Designing a minibinder against a Methanopyri metal-binding protein

The target is a metal-binding protein, or possibly one domain of it, from the archaeal class Methanopyri. The site is a largely hydrophobic helical surface, bordered by charged side chains and loops.

Target sequence: MRKDELYLLHSVLYYVVRFLEQEGYLSEEDLEPYHEFEVYPGHLHKTKLQHKCAVFILAYILADVVSREGREKDRSFGKAEGLVHRIQQLLDELFETLEMRGEKVPEKLVRST

The starting binder has 65 residues in three helices: DDELLEEIVELILEFIEDALKKGGKSKRKVIKFIRKIIALIENYGDDDSKIIKKLLKKLKKILKK

Predicted starting complex, target first:
């Protein structure tokens, strides 16, 4: 994916997640890993890898929220639970790469157990 | 990567359509939100992303209903 596409996708996902927060589907606690990472859509000086991580952190939060809504409403939303697990696996790989470069990773999404 | 992002886009669209079916006072907020996403994509300029083009097309289709 080109860096330009990643910037736009990052902005779109950010807006989606903020809308869900406004409507009460998620809280600032849910957003804490994203804010801990400190990579936002307007940060043009950040790397492609950092924006990719930010995109998938937002995607994780989104899939988790939709999964929770699906269980409460007894509905299926495109296998949201499976997406949560797949996104977590990708994030583990991306965080390893960031750590090898000496870059910050969000502690809340890093497995401690 | 691209496959996972496409699945996330589909998830967003399903959630949006479900929110519109609920109706009531939240429907207007969802429509305004869709218009803001469309504006964000269109103000970015010409994009070659298949994922973004698909999202834009489907959002516009939702608004025409």
């Amino acid at each position: 994916m080109r860096k330009d596409e990643l910037y736009l996708l990052h902005s779109v996902l950010y807006y989606v997640v903020r809308f869900l927060e406004q409507e009460g589907y998620l809280s600032e606690e849910d957003l804490e890993p994203y804010h801990e990472f400190e990579v936002y859509p307007g940060h043009l000086h950040k790397t492609k890898l950092q924006h990719k991580c930010a995109v998938f952190i937002l995607a994780y939060i989104l899939a988790d929220v939709v999964s929770r809504e699906g269980r409460e409403k007894d509905r299926s939303f495109g296998k949201a639970e499976g997406l949560v697990h797949r996104i977590q696996q990708l994030l583990d790989e991306l965080f390893e790469t960031l750590e090898m470069r000496g870059e910050k990773v969000p502690e809340k999404l890093v497995r401690s157990t | 990567d691209d496959e996972l992002l496409e699945e996330i886009v589909e998830l967003i669209l399903e959630f949006i359509e479900d929110a519109l079916k609920k109706g009531g006072k939240s429907k207007r907020k969802v429509i305004k939100f869709i218009r803001k996403i469309i504006a964000l994509i269109e103000n970015y300029g010409d994009d070659d992303s298949k994922i973004i083009k698909k999202l834009l097309k489907k959002l516009k289709k939702i608004l025409k209903k």

All structures here are computed, and changes in binding are judged by prediction rather than measured at the bench. Each mutant is built from the current lead, initially the starting binder, and compared with it. Residues belong to the binder unless marked as the target's.

Mutant 1. Engineered into the current lead, Glu14Thr and Phe33Trp are predicted to loosen binding greatly. In helix 1, Glu14 packs against target Phe77 and hydrogen-bonds to the backbone of target Gly78, whereas the shorter threonine only grazes the ring. In helix 2, tryptophan retains Phe33's contacts with target Tyr15, Val16 and Phe19 and adds a hydrogen bond. The lost loop contact is a plausible cause, but neither mutation is tested alone.

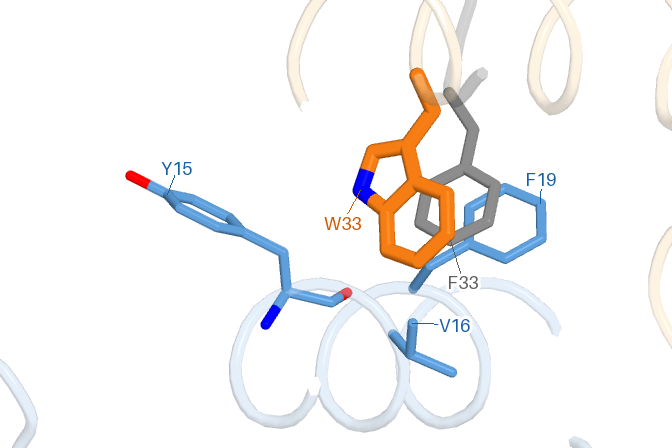
Phe33Trp beside target Tyr15, Val16 and Phe19, with the old side chain gray, the new one orange and target residues blue. Each close-up shows one of several predicted models, with close polar atoms joined by dashes; only those that persist from model to model count as bonds in the text.

Mutant 2. When introduced into this binder, Glu14Ala and Ile52Thr impair modelled binding. Alanine likewise gives up the hydrogen bond to the target loop. In helix 3, Ile52 touches target Leu8 and Leu9, while the smaller, polar threonine reaches only Leu8. Either loss could matter.

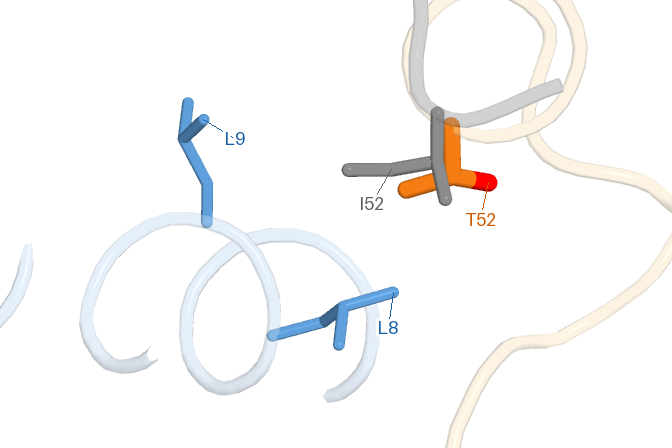
Ile52Thr with target Leu8 and Leu9.

Mutant 3. The Glu7Ser/Lys29Arg variant keeps its predicted affinity. Serine in helix 1 stays against target Leu83 but loses the salt bridge to target Arg86. Arginine in helix 2 preserves lysine's salt bridge to target Glu23 and adds packing there. The lost bridge may be dispensable or compensated, and the lead is unchanged.

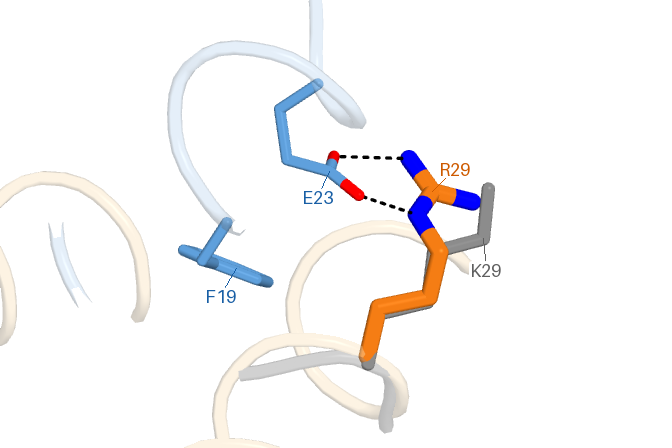
Lys29Arg with target Phe19 and Glu23.

Mutant 4. The Glu7Val variant is predicted to be a weaker binder than the current lead. Like serine, valine touches target Leu83 without bridging to target Arg86, so the missing charge is an incomplete explanation. Valine's branched side chain may sit poorly in this helix.

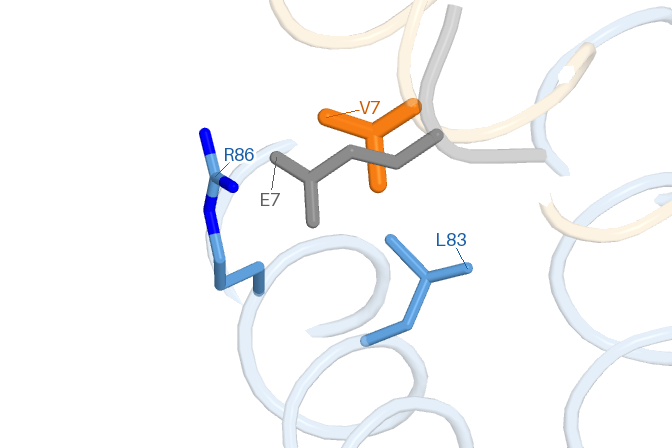
Glu7Val with target Leu83 and Arg86.

Mutant 5. For the Leu5Asp variant, computed affinity falls. Leu5, early in helix 1, lies against target Met1, Leu9 and Phe56, and aspartate retains only Met1. A carboxylate is costly to strip of water, which probably makes it a poor match for this greasy patch.

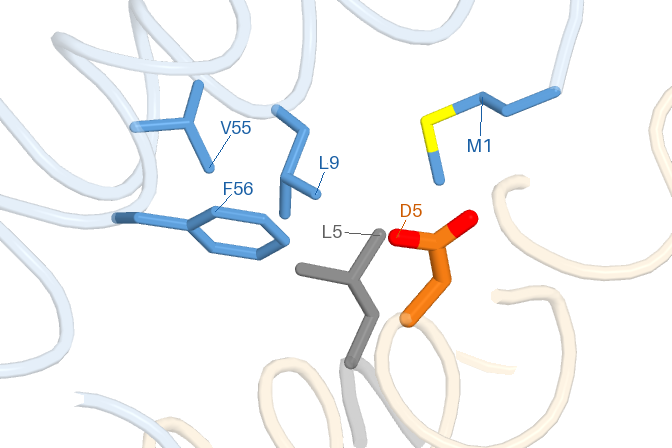
Leu5Asp with target Met1, Leu9, Val55 and Phe56.

Mutant 6. Engineered into the current lead, Tyr44Phe is expected to preserve binding. Removing the hydroxyl from this helix 2 residue breaks a hydrogen bond to the backbone of target Asp4, but the ring still rests on target Asp4 and Leu8. Packing appears sufficient here, and Tyr44 stays.

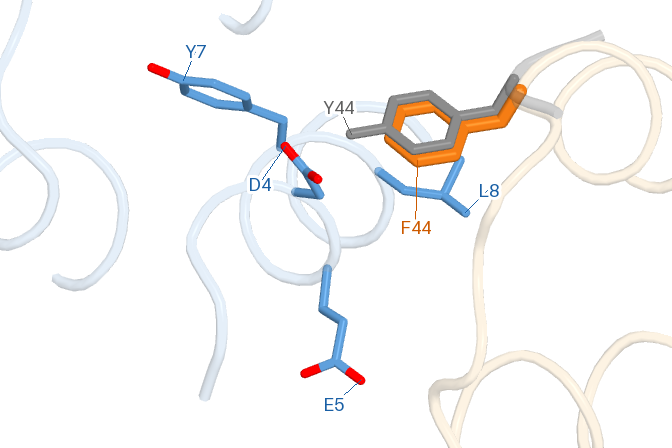
Tyr44Phe with target Asp4, Glu5, Tyr7 and Leu8.

Mutant 7. Introduced together, Val30Ala and Leu55His severely impair predicted binding. Shrinking Val30 in helix 2 nearly removes its contact with target Phe19. Leu55 in helix 3 only brushes target Val12, and histidine makes no lasting contact. These losses look small for such an effect, so the binder's own helix packing may also suffer.

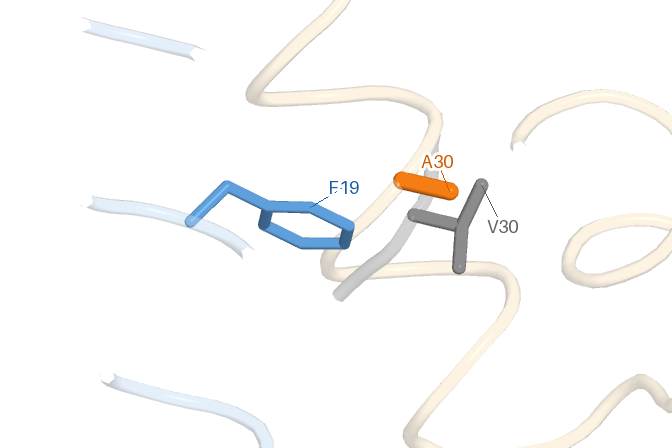
Val30Ala with target Phe19.

Mutant 8. The Asp18Leu variant loses affinity in the model. Asp18 in helix 1 forms salt bridges with target Lys73 and Arg75 and packs against target Phe77. Leucine gives up all of this for a glancing contact with target Glu69, apparently offering too little to this charged edge.

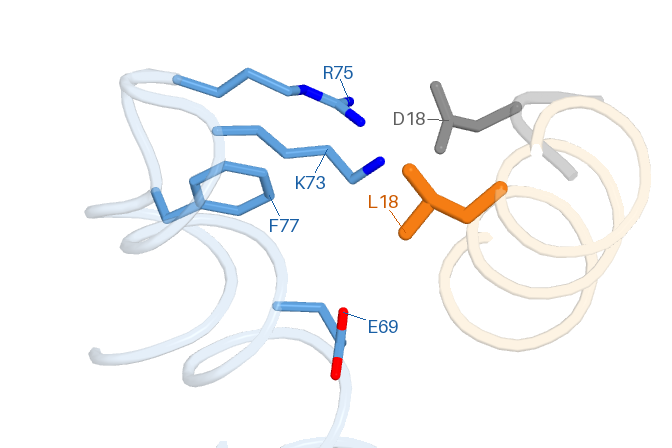
Asp18Leu with target Glu69, Lys73, Arg75 and Phe77.

Mutant 9. The Lys22Thr variant is predicted to be neither stronger nor weaker than the current lead. Lys22, late in helix 1, sits near the like charge of target Lys73. Threonine removes that pairing and touches target Arg75, which suggests that the repulsion costs little. Lys22 is retained.

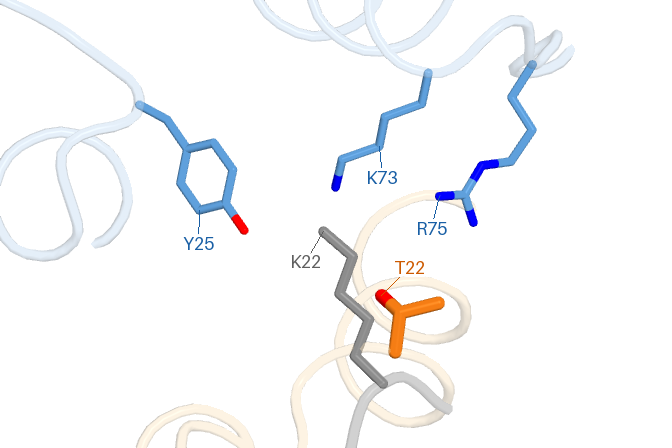
Lys22Thr with target Tyr25, Lys73 and Arg75.

Mutant 10. For the Leu4Ala/Phe33Met variant, predicted affinity falls. Leu4 in helix 1 covers target Phe56 and Arg86, which alanine scarcely reaches. Methionine keeps the same target partners as Phe33 but lacks its flat ring. Lost hydrophobic surface at either position could be responsible.

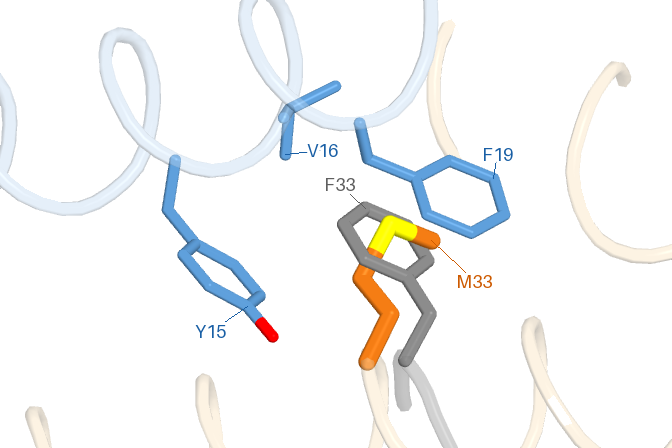
Phe33Met with target Tyr15, Val16 and Phe19.

Mutant 11. Engineered into the current lead, Asp18Tyr is predicted to tighten binding. Aspartate's salt bridges go, as they do with leucine, but tyrosine packs against target Glu69, Arg75 and Phe77 and hydrogen-bonds to Glu69. A broad ring with a polar tip seems to suit this mixed surface. This mutant becomes the current lead.

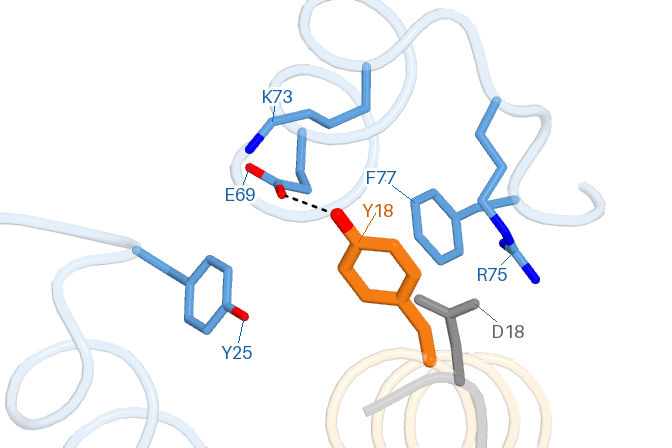
Asp18Tyr with target Tyr25, Glu69, Lys73, Arg75 and Phe77.

Mutant 12. When introduced into the new lead, Phe33Glu and Ile37Trp impair computed binding. Glutamate keeps only target Phe19 of Phe33's partners. One turn along helix 2, tryptophan trades Ile37's contact with target Tyr15 for target Val16 and Phe19. Both positions thus leave Tyr15, and a charge enters a hydrophobic patch, either of which could hurt.

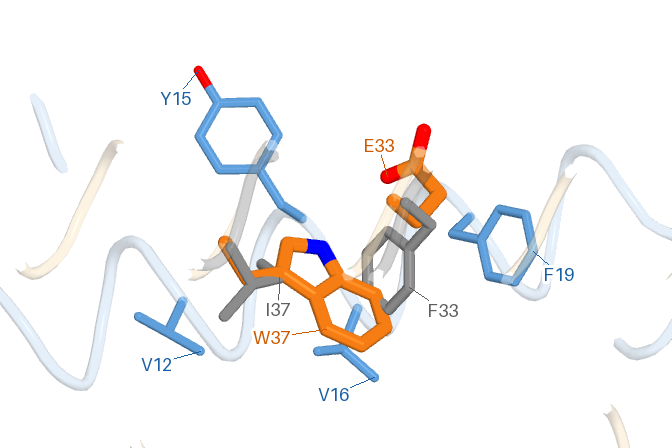
Phe33Glu and Ile37Trp with target Val12, Tyr15, Val16 and Phe19.

Mutant 13. The Phe15Ile/Val30Phe variant loses much of its predicted affinity. Phe15 in helix 1 spans target Leu20, Tyr25, Val66, Glu69 and Phe77. Isoleucine keeps Leu20 and Val66 and gains target Leu62, but loses Glu69 and both aromatic partners. Phe30 still touches target Phe19. The lost ring is a likely contributor, although the added bulk at position 30 may share the blame.

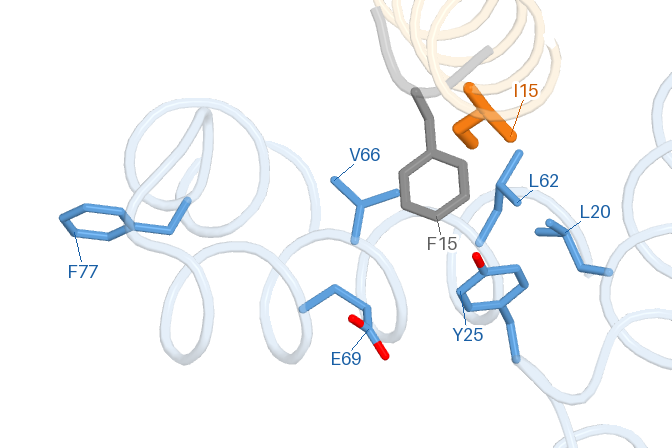
Phe15Ile with target Leu20, Tyr25, Leu62, Val66, Glu69 and Phe77.

Mutant 14. The Leu11Ala/Leu40Ile variant is modelled as a weaker binder than the current lead. Leu11, midway along helix 1, nestles among target Ala63, Val66, Phe77 and Ala80, and alanine probably leaves a cavity. In helix 2, isoleucine keeps Leu40's contact with target Tyr15 but loses target Ser11 and Val12. This pair alone cannot separate the two effects.

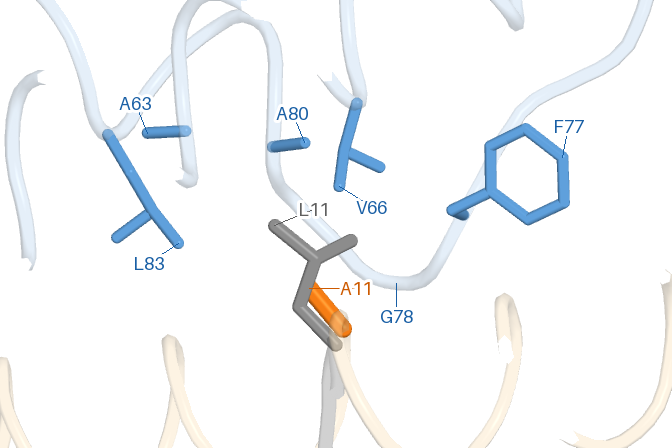
Leu11Ala with target Ala63, Val66, Phe77, Gly78, Ala80 and Leu83.

Mutant 15. For the Leu40Val variant, predicted affinity stays level. Valine loses target Ser11 and Val12 and keeps target Tyr15, just as isoleucine does. This points to Leu11Ala as the likelier cause of the previous decline. Leu40 remains in the lead.

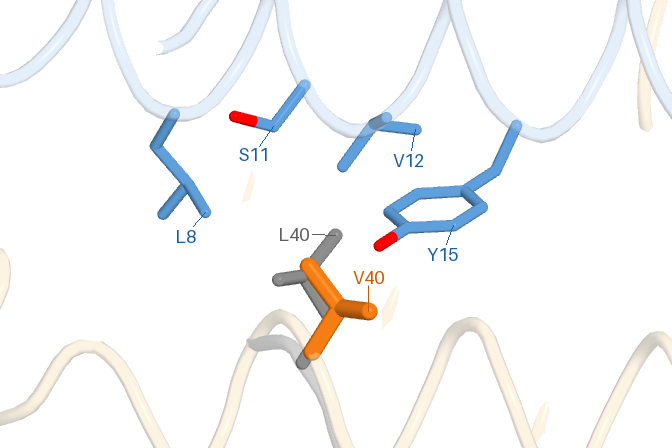
Leu40Val with target Leu8, Ser11, Val12 and Tyr15.

Mutant 16. Engineered into the current lead, Glu14Tyr and Ala19His are predicted to loosen binding sharply. In this lead, Glu14 bonds to both target Arg75 and the backbone of target Gly78, whereas tyrosine keeps only the packing on target Phe77. Further along helix 1, histidine turns a faint contact with target Tyr25 into packing and a hydrogen bond. Glu14 again looks important, though Phe15 also loses contacts, perhaps through crowding.

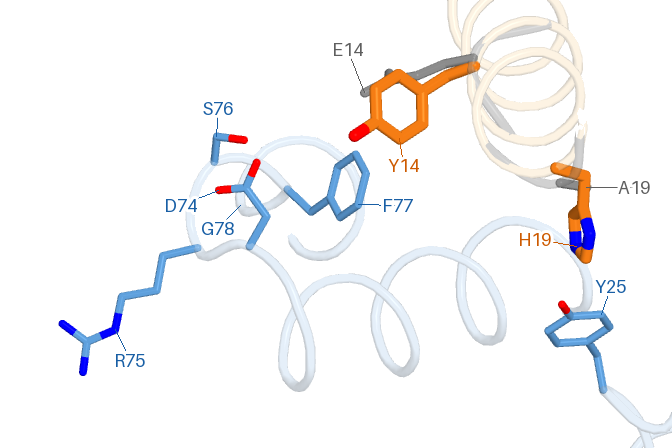
Glu14Tyr and Ala19His with target Tyr25, Arg75, Phe77 and Gly78.

Mutant 17. When introduced into this binder, Lys29Thr has no appreciable effect on predicted binding. In the current lead, Lys29 touches target Glu23 without a salt bridge, and threonine does the same. The position seems tolerant, and the lead stands.

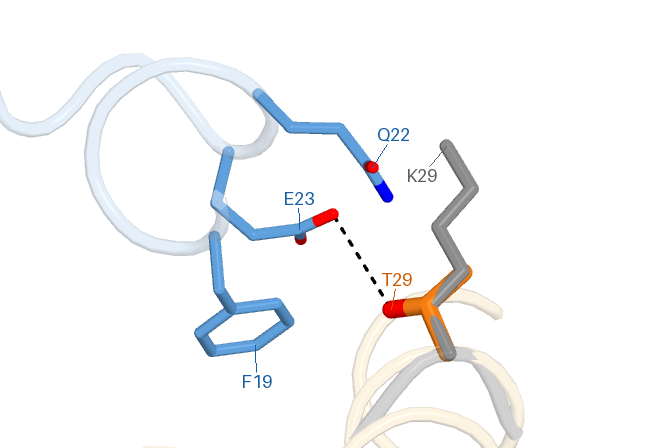
Lys29Thr with target Phe19, Gln22 and Glu23.

Mutant 18. The Lys36Phe/Asp47Val variant gains predicted affinity. In helix 2, phenylalanine replaces lysine against target Tyr15, offering ring-to-ring packing. In the following loop, valine removes a negative charge near target Glu5 and itself makes only light contact. Its neighbors Asp46 and Asp48 gain backbone hydrogen bonds to target Arg2 and Glu5, respectively. Either mutation could drive the gain, and both are kept.

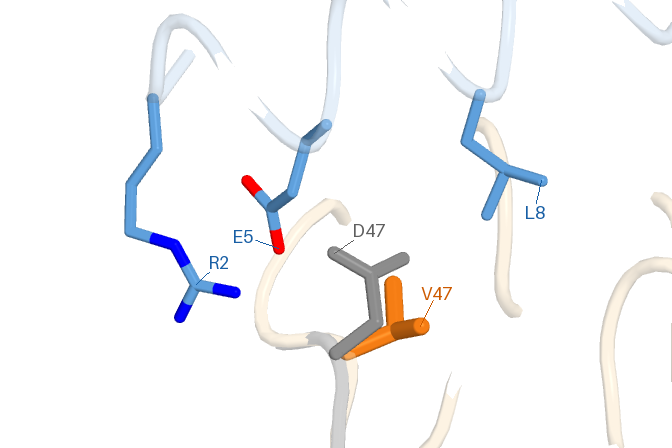
Asp47Val with target Arg2, Glu5 and Leu8.

The best design overall carries Asp18Tyr, Lys36Phe and Asp47Val. It is predicted to bind far better than the starting binder, and its interface is modelled with confidence.

Final sequence: DDELLEEIVELILEFIEYALKKGGKSKRKVIKFIRFIIALIENYGDVDSKIIKKLLKKLKKILKK

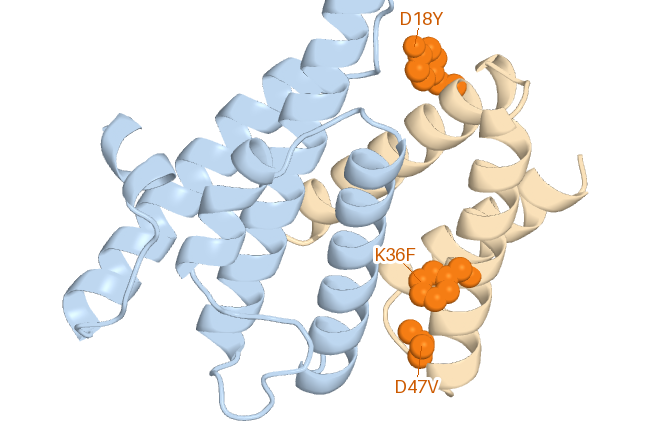
The final complex, with the target pale blue, the binder pale orange and the side chains that differ from the start as orange spheres.

The predictions favor a hydrophobic face on helix 1, with leucines at positions 4, 5 and 11 and phenylalanine at 15, running from target Phe56 to Phe77. Beside it, they favor Glu14, which reaches the target loop, and Tyr18, which combines packing with a hydrogen bond. On helix 2, they favor Val30, Phe33, Ile37 and Phe36 around target Tyr15 and Phe19, followed by an uncharged residue at 47 and Ile52 against target Leu8. Only positions 5 and 18 among these are tested singly, so the other preferences are less certain.

Positions 22, 29, 40 and 44 tolerate the single substitutions tried. The predictions argue against putting charges into the hydrophobic patches, shrinking the side chains that fill them, or using valine at 7 or leucine at 18.